The binder covered a largely hydrophobic surface on its target, a CHC2 zinc finger domain-containing protein from uncultured Schaedlerella sp. This surface ran from the target's N-terminal loop to a helical patch of aromatic side chains edged by lysines.

Target sequence: MFIPPFSIADVADLLAIQRLQNDSSGSFPVVCPFCGDRRGKMNFCVWKDGEIKNTYHCYDCGAQGNMLQLYAELNGLSGEKRYKNAYWKIMRRLETVQKNALPISM

Starting minibinder, 86 residues: DLQELQEDVPFLKFFFSNGGSAKDQIKIMLSAVKKYEKLLGPKAAKYIKAFEKGLKNDPDSVPLKYYVDVINELDELAEELAAAAQ

Predicted structure:
Amino acid sequence: MFIPPFSIADVADLLAIQRLQNDSSGSFPVVCPFCGDRRGKMNFCVWKDGEIKNTYHCYDCGAQGNMLQLYAELNGLSGEKRYKNAYWKIMRRLETVQKNALPISM
Amino acid sequence: DLQELQEDVPFLKFFFSNGGSAKDQIKIMLSAVKKYEKLLGPKAAKYIKAFEKGLKNDPDSVPLKYYVDVINELDELAEELAAAAQ
């Protein structure tokens, strides 16, 4: 199994997505960046049932996907290479953040 | 191009491991196998056939081994090409 170098929580921080509560059992609600819901309908799931997930799902507007879809949609990345581009943009941005702060591992 | 292969391998490892639908995973893997078909050699046909069959019939039926084998073989190819380039 390949362990990810970052989580959806890291991506949320990069994108300044506001959490509505602290993490609970591997997930947390956020202000939905797609529809603006503040009632906790957008859930970011890092981990569930012993498995790494790193997914989002809004029960108000239906937006859902993985970390790369999240980044690509919110940054207007399109085309065949959008997910590869999202991956490397996230990696490079997190490297900069980690150099400016204490290292945080998974 | 060695640089592109070196960028594709970590992305493929990430994408396969971090969610997304089996259908999306197959589309990404199939694109990668076709892109590097010449480097992979005759065994690329086996992978393409398996991924195309899964995409058409049942995405969840493609064995985990096929994903891992393609990724590991591309990773090994990147190492070999880097060594040859010094």
């Amino acid at each position: 199994m390949f362990i990810p170098p970052f989580s959806i929580a890291d991506v949320a921080d990069l994108l300044a997505i506001q959490r509505l509560q602290n993490d609970s059992s591997g997930s947390f609600p956020v202000v939905c960046p797609f529809c603006g819901d503040r009632r906790g309908k957008m859930n970011f799931c890092v981990w569930k049932d012993g498995e790494i997930k790193n997914t989002y799902h809004c029960y108000d507007c239906g937006a859902q996907g993985n970390m790369l879809q999240l980044y690509a949609e919110l940054n207007g990345l399109s085309g065949e290479k959008r997910y590869k581009n999202a991956y490397w943009k996230i990696m490079r941005r997190l490297e900069t953040v980690q150099k400016n702060a204490l290292p945080i591992s998974m | 191009d060695l640089q592109e292969l070196q960028e594709d391998v970590p992305f493929l490892k990430f994408f396969f491991s971090n969610g997304g639908s089996a259908k999306d995973q197959i589309k990404i893997m199939l694109s990668a196998v076709k892109k590097y078909e010449k480097l992979l050699g005759p065994k690329a046909a086996k992978y393409i056939k398996a991924f195309e069959k899964g995409l058409k019939n049942d995405p969840d039926s493609v064995p985990l081994k096929y994903y891992v084998d393609v990724i590991n073989e591309l990773d090994e190819l990147a190492e070999e090409l880097a060594a040859a380039a010094q």

All structures and binding effects described here were computed rather than measured.

Helix 1 of the binder supplied most of the starting interface. Its Pro10, Phe11, Phe14 and Phe15 covered the patch formed by target Leu68, Tyr83, Tyr87 and Trp88, while Glu4, Glu7 and Asp8 formed salt bridges with target Lys84. Each step was made from, and compared with, the best design so far, called the reference.

## Step 1: E7K+I71L

With E7K+I71L, predicted affinity was lower. Binder Glu7 had paired with target Lys84 and touched Trp88, while Ile71 in helix 4 had rested on target Phe2. The variant could not be placed reliably. Repulsion between lysines was plausible, though neither substitution was tested alone.

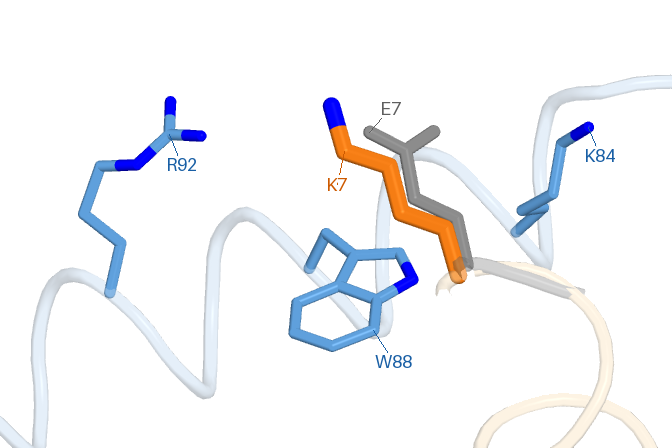
E7K near target Lys84, Trp88 and Arg92, with the old side chain in gray, the new one in orange and target residues in blue. Each close-up shows one of several predicted models, with close polar atoms joined by dashes; only those that persist from model to model count as bonds in the text.

## Step 2: P10R+F11L

P10R+F11L gave a poorer predicted binder with no dependable pose. Binder Pro10 had lain against target Tyr87 and Trp88, and Phe11 against Leu68, Tyr83, Lys84 and Tyr87. A long, charged arginine may have fitted badly where the compact proline ring had sat.

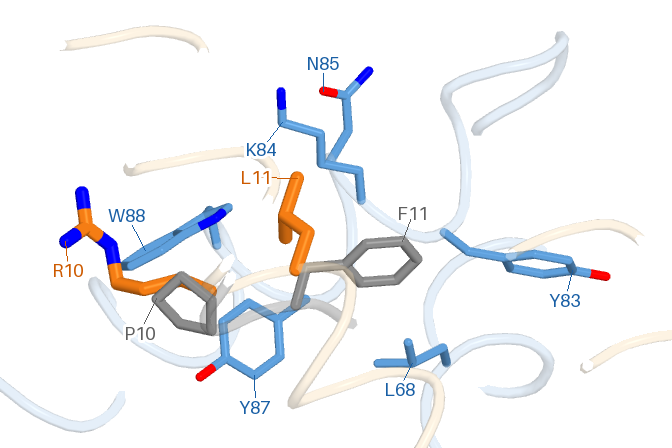
P10R+F11L laid onto the reference pose, near target Leu68, Tyr83, Lys84, Tyr87 and Trp88.

## Step 3: F11L+G19P

F11L+G19P was computed to be favorable and became the reference. Binder Leu11 kept target Tyr83 and Lys84 but lost Leu68 and Tyr87, and Pro19 made no lasting contact, so these contacts did not explain the gain. Proline may have stiffened the loop after helix 1.

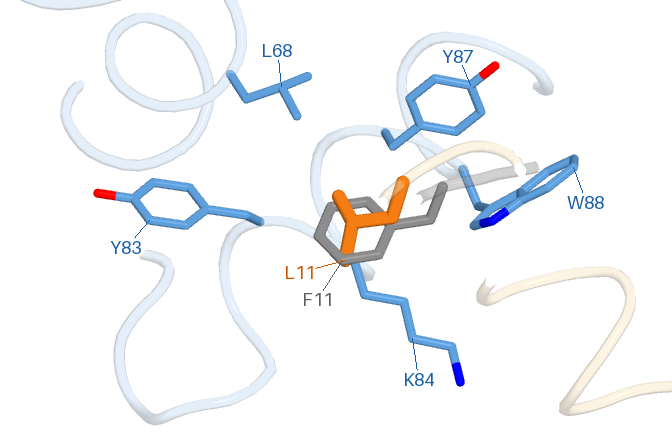
F11L among target Leu68, Tyr83, Lys84, Tyr87 and Trp88.

## Step 4: D8E+N72F

The calculation strongly disfavored D8E+N72F and left its binding mode uncertain. Binder Asp8 had formed a salt bridge with target Lys84, whereas Asn72 in helix 4 had no stable partner. Glutamate kept the charge, so its extra length or the bulky phenylalanine might have been responsible.

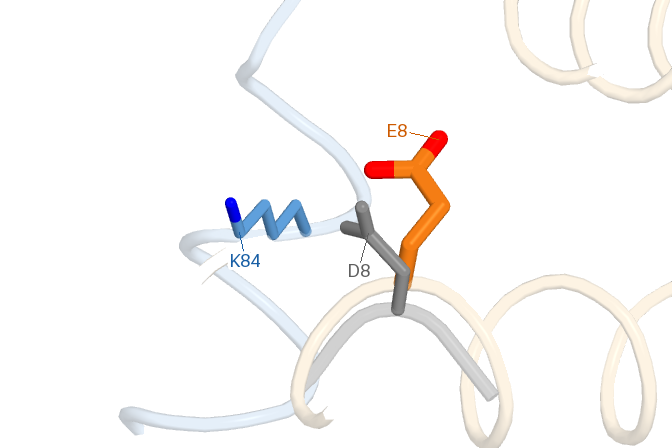
D8E beside target Lys84.

## Step 5: F14A

Predicted affinity was much lower with F14A. The ring of binder Phe14 had packed against target Asn66, Met67 and Leu68, and without it no convincing pose emerged. In this reference, a methyl group probably left too little hydrophobic bulk on the binding face of helix 1.

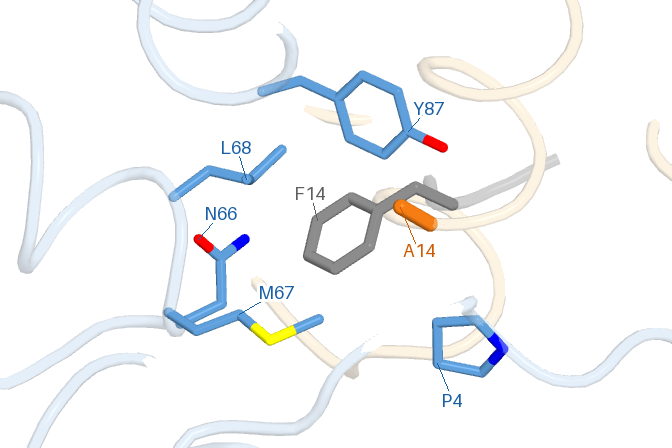
F14A near target Pro4, Asn66, Met67, Leu68 and Tyr87.

## Step 6: P10E

The predicted effect of P10E was strongly negative. The variant's placement was unresolved, but binder Pro10 had nestled against target Tyr87 and Trp88. A carboxylate is costly to strip of water and probably suited those rings less than nonpolar proline did.

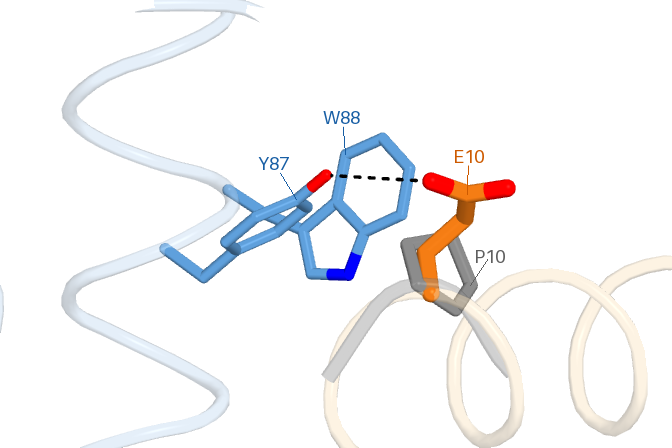
P10E beside target Tyr87 and Trp88.

## Step 7: D8E+K35L

D8E+K35L was computed to be unfavorable, and its geometry was doubtful. K35L removed a positive charge in helix 2 close to target Lys84, which in principle should have eased repulsion. Lengthening binder Asp8 may have disturbed its salt bridge to that lysine, but the two effects could not be separated.

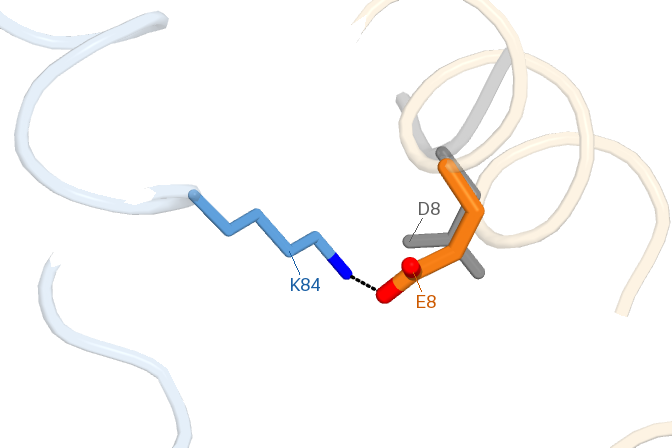
D8E next to target Lys84.

## Step 8: E7K+L11M

E7K+L11M was a much poorer predicted binder, without a trustworthy pose. Binder Glu7 and Leu11 had both touched target Lys84, the former through a salt bridge. Charge reversal was again a suspect, although flexible methionine might also have packed less well than leucine.

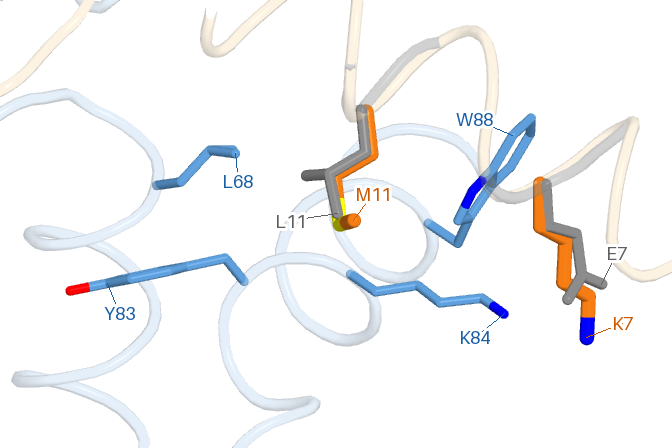
E7K+L11M laid onto the reference pose, near target Leu68, Tyr83, Lys84 and Trp88.

## Step 9: E7K+K13I

For E7K+K13I, predicted affinity was far lower. Besides reversing the charge facing target Lys84, the pair replaced binder Lys13, which had leaned on target Phe2. No clear pose resulted. Repeated losses with different partners suggested, without proving, that lysine was unsuitable at position 7.

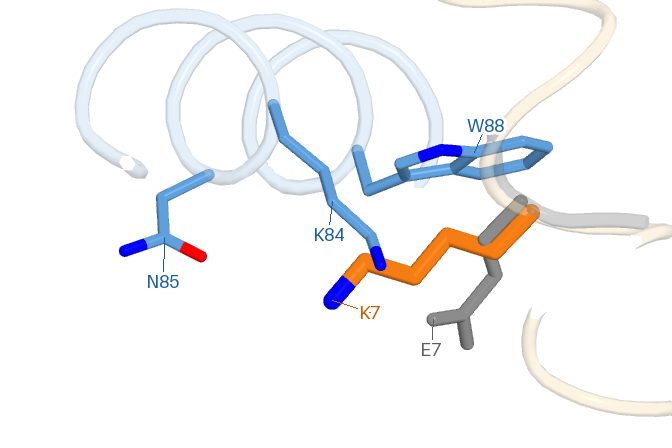
E7K laid onto the reference pose, beside target Lys84, Asn85 and Trp88.

## Step 10: F16S+N18T

F16S+N18T was favored by the calculation and carried forward. Binder Ser16 gave up most of phenylalanine's contact with target Phe2. In the binder's loop, however, Thr18 packed against target Asn66, which Asn18 had only grazed, and Pro19 settled onto target Lys53 and Thr55. Binder Leu11 also shifted from target Tyr83 to Tyr87. Branched threonine may have helped seat the loop, though serine could have contributed too.

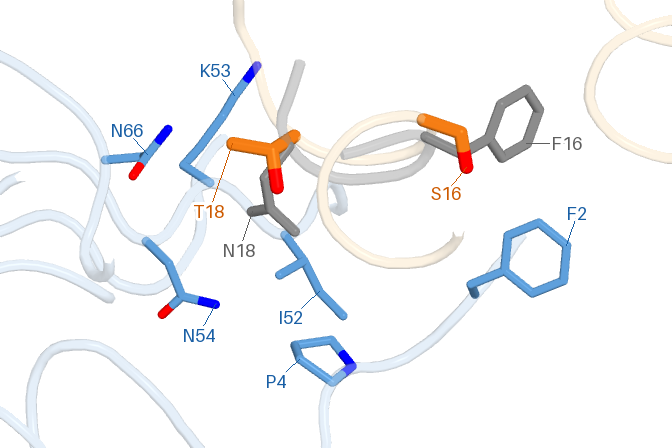
F16S+N18T near target Phe2, Pro4, Lys53, Asn54 and Asn66.

## Step 11: Q25L+Y36N

Q25L+Y36N was computed to be highly unfavorable and could not be positioned with confidence. Neither Gln25 nor Tyr36, both in binder helix 2, had consistently touched the target, so their contacts offered no explanation. Losing a large tyrosine might have weakened the binder's own fold.

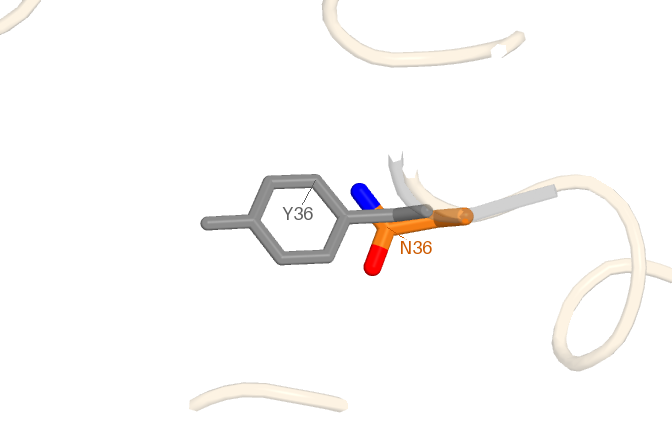
Y36N laid onto the reference pose, with no target residue close enough to draw.

## Step 12: Y67V

The predicted effect of Y67V was positive, making this variant the reference. Neither tyrosine nor valine at this site in binder helix 4 made persistent contact with the target. The benefit was presumably indirect, perhaps arising from packing within the binder.

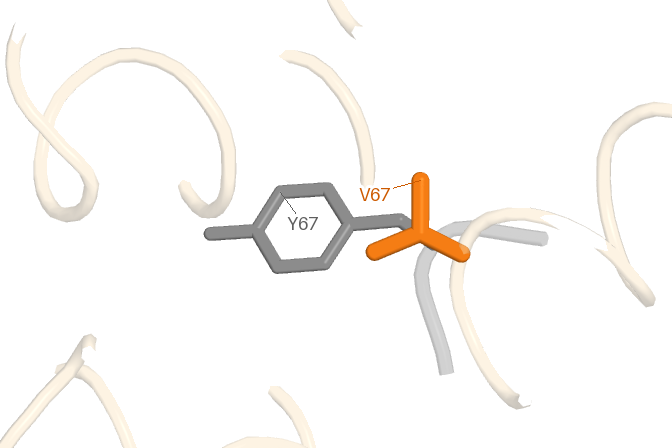
Y67V, with no target residue near enough to show.

## Step 13: L11F+F14A

Predicted affinity was higher with L11F+F14A, and both substitutions were kept. Binder Leu11 had touched target Lys84 and Tyr87, and the restored Phe11 reached Leu68 and Tyr83 as well. Binder Ala14 met target Tyr87 instead of Asn66, Met67 and Leu68. Elsewhere, binder Phe15 gained target Leu68 and Thr18 hydrogen-bonded to the backbone of target Lys53, although Glu7 lost its salt bridge.

F14A alone had been strongly disfavored in step 5. One reading was that this face needed a large ring at either position 11 or 14, though the substitutions adopted in between could also have mattered.

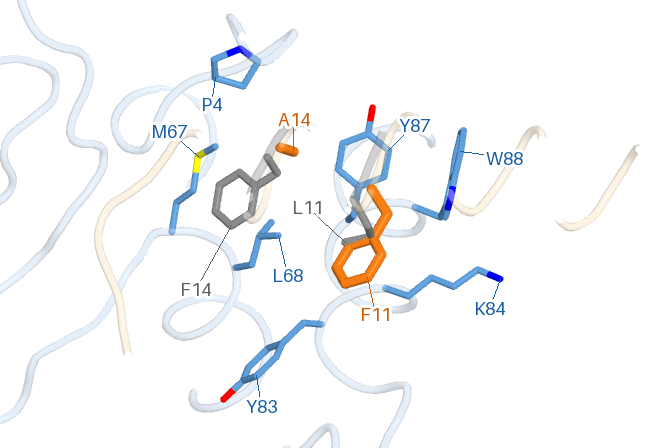
L11F+F14A among target Met67, Leu68, Tyr83, Lys84 and Tyr87.

## Step 14: P10E

On the updated reference, P10E gave a far poorer predicted binder. Binder Glu10 still touched target Tyr87 but lost proline's contact with Trp88, and the backbone hydrogen bond from binder Glu7 to that tryptophan disappeared. A new salt bridge between binder Asp24 and target Arg82 apparently could not compensate.

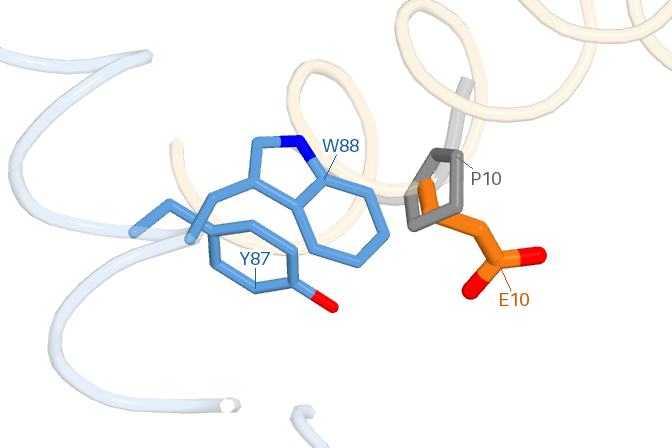
P10E next to target Tyr87 and Trp88.

## Step 15: P10E+Y66F

P10E+Y66F was strongly disfavored by the calculation. This time binder Glu10 kept target Trp88 and lost Tyr87, while position 66 in binder helix 4 had no regular contact before or after. Glutamate seemed unable to cover both rings as proline had.

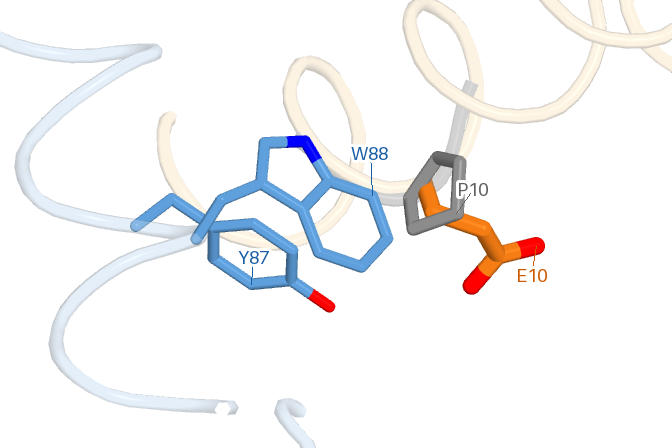
P10E with target Tyr87 and Trp88.

## Step 16: S16F+T18N

S16F+T18N, which reversed step 10, had a large negative predicted effect. Binder Phe16 only brushed target Phe2, much as serine had. Binder Asn18 contacted target Lys53 and still bonded to its backbone, but lacked threonine's hydrogen bond to the Asn54 backbone and its packing against Asn66. Threonine's combination of hydroxyl and methyl groups probably suited this site better, although the substitutions were not separated.

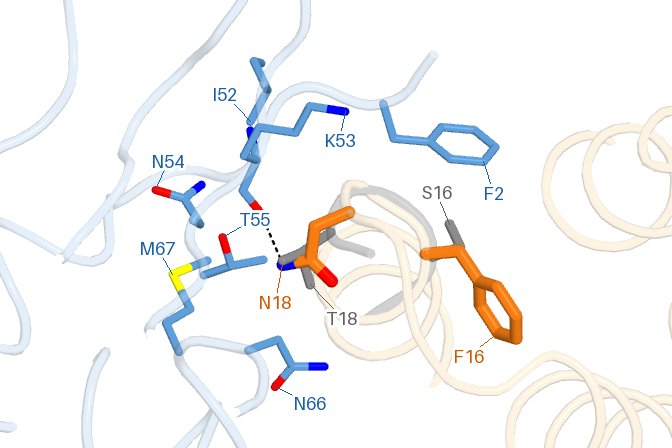
S16F+T18N near target Phe2, Lys53, Asn54, Thr55 and Asn66.

## Step 17: A14D+L64I

With A14D+L64I, predicted affinity was much lower. Binder Asp14 touched target Tyr87 as alanine had, but brought a charge into hydrophobic surroundings. In helix 4, Ile64 lost leucine's contact with target Met1, and binder Thr18 let go of target Asn54 and Asn66. Either the charge or the lost contacts could have been costly.

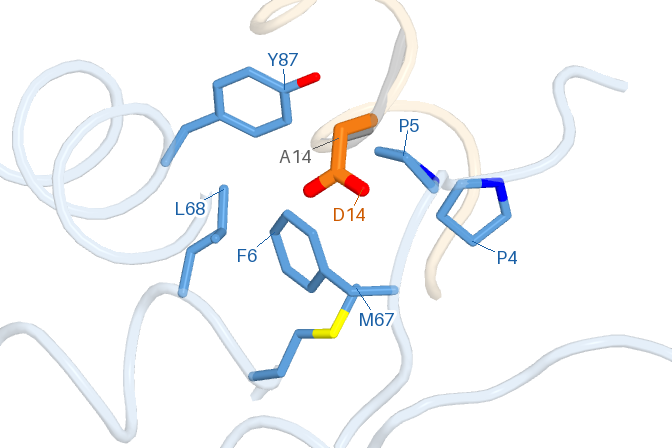
A14D among target Pro4, Phe6, Met67, Leu68 and Tyr87.

## Step 18: E7W+P19M

E7W+P19M was computed to be unfavorable. Binder Trp7 preserved glutamate's contacts with target Trp88. Binder Met19 gained a backbone hydrogen bond with target Lys53 but lost proline's contact with Thr55, and binder Thr18 traded its bonds to the target backbone for a hydrogen bond to Asn66. This rearrangement of the loop may have caused the decline.

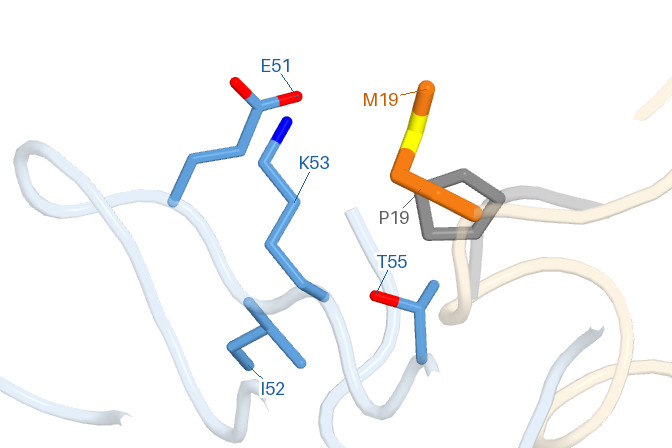
P19M near target Glu51, Ile52, Lys53 and Thr55.

## What the predictions favored

The best design came from step 13 and was a far better predicted binder than the start. It carried F14A+F16S+N18T+G19P+Y67V, with position 11 returned to phenylalanine.

Final sequence: DLQELQEDVPFLKAFSSTPGSAKDQIKIMLSAVKKYEKLLGPKAAKYIKAFEKGLKNDPDSVPLKYVVDVINELDELAEELAAAAQ

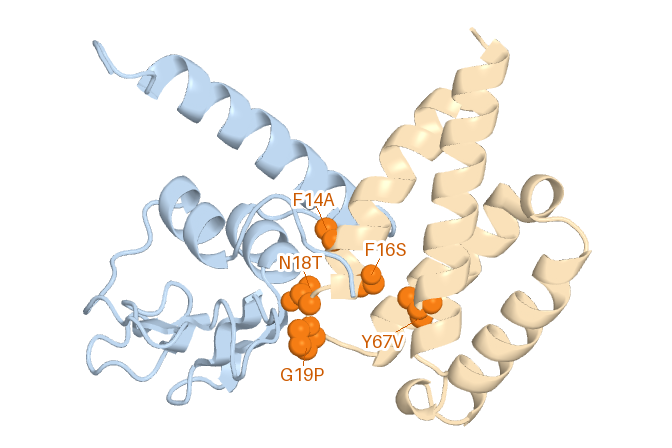
The whole final complex, with the target in pale blue, the binder in pale orange and side chains that differ from the start as orange spheres.

The predictions favored a nonpolar face on binder helix 1: compact Pro10 against target Tyr87 and Trp88, aromatic Phe11 and Phe15 over target Leu68 and Tyr83, and a small Ala14 when Phe11 was present. At the edge, the short acidic side chain of binder Asp8 paired with target Lys84. In the binder's loop, the favored combination was Thr18, bonding to the backbone of target Lys53 and Asn54, and rigid Pro19, resting on target Lys53 and Thr55. Binder Lys13, Ser17, Val68, Ile71 and Asn72 surrounded target Phe2, and binder Leu64 covered target Met1.

The clearest thing to avoid was glutamate at binder position 10. The calculation also disfavored variants with Arg10, Lys7, Glu8 or Asp14, although these appeared only in paired substitutions, and the variant that lacked an aromatic ring at both positions 11 and 14.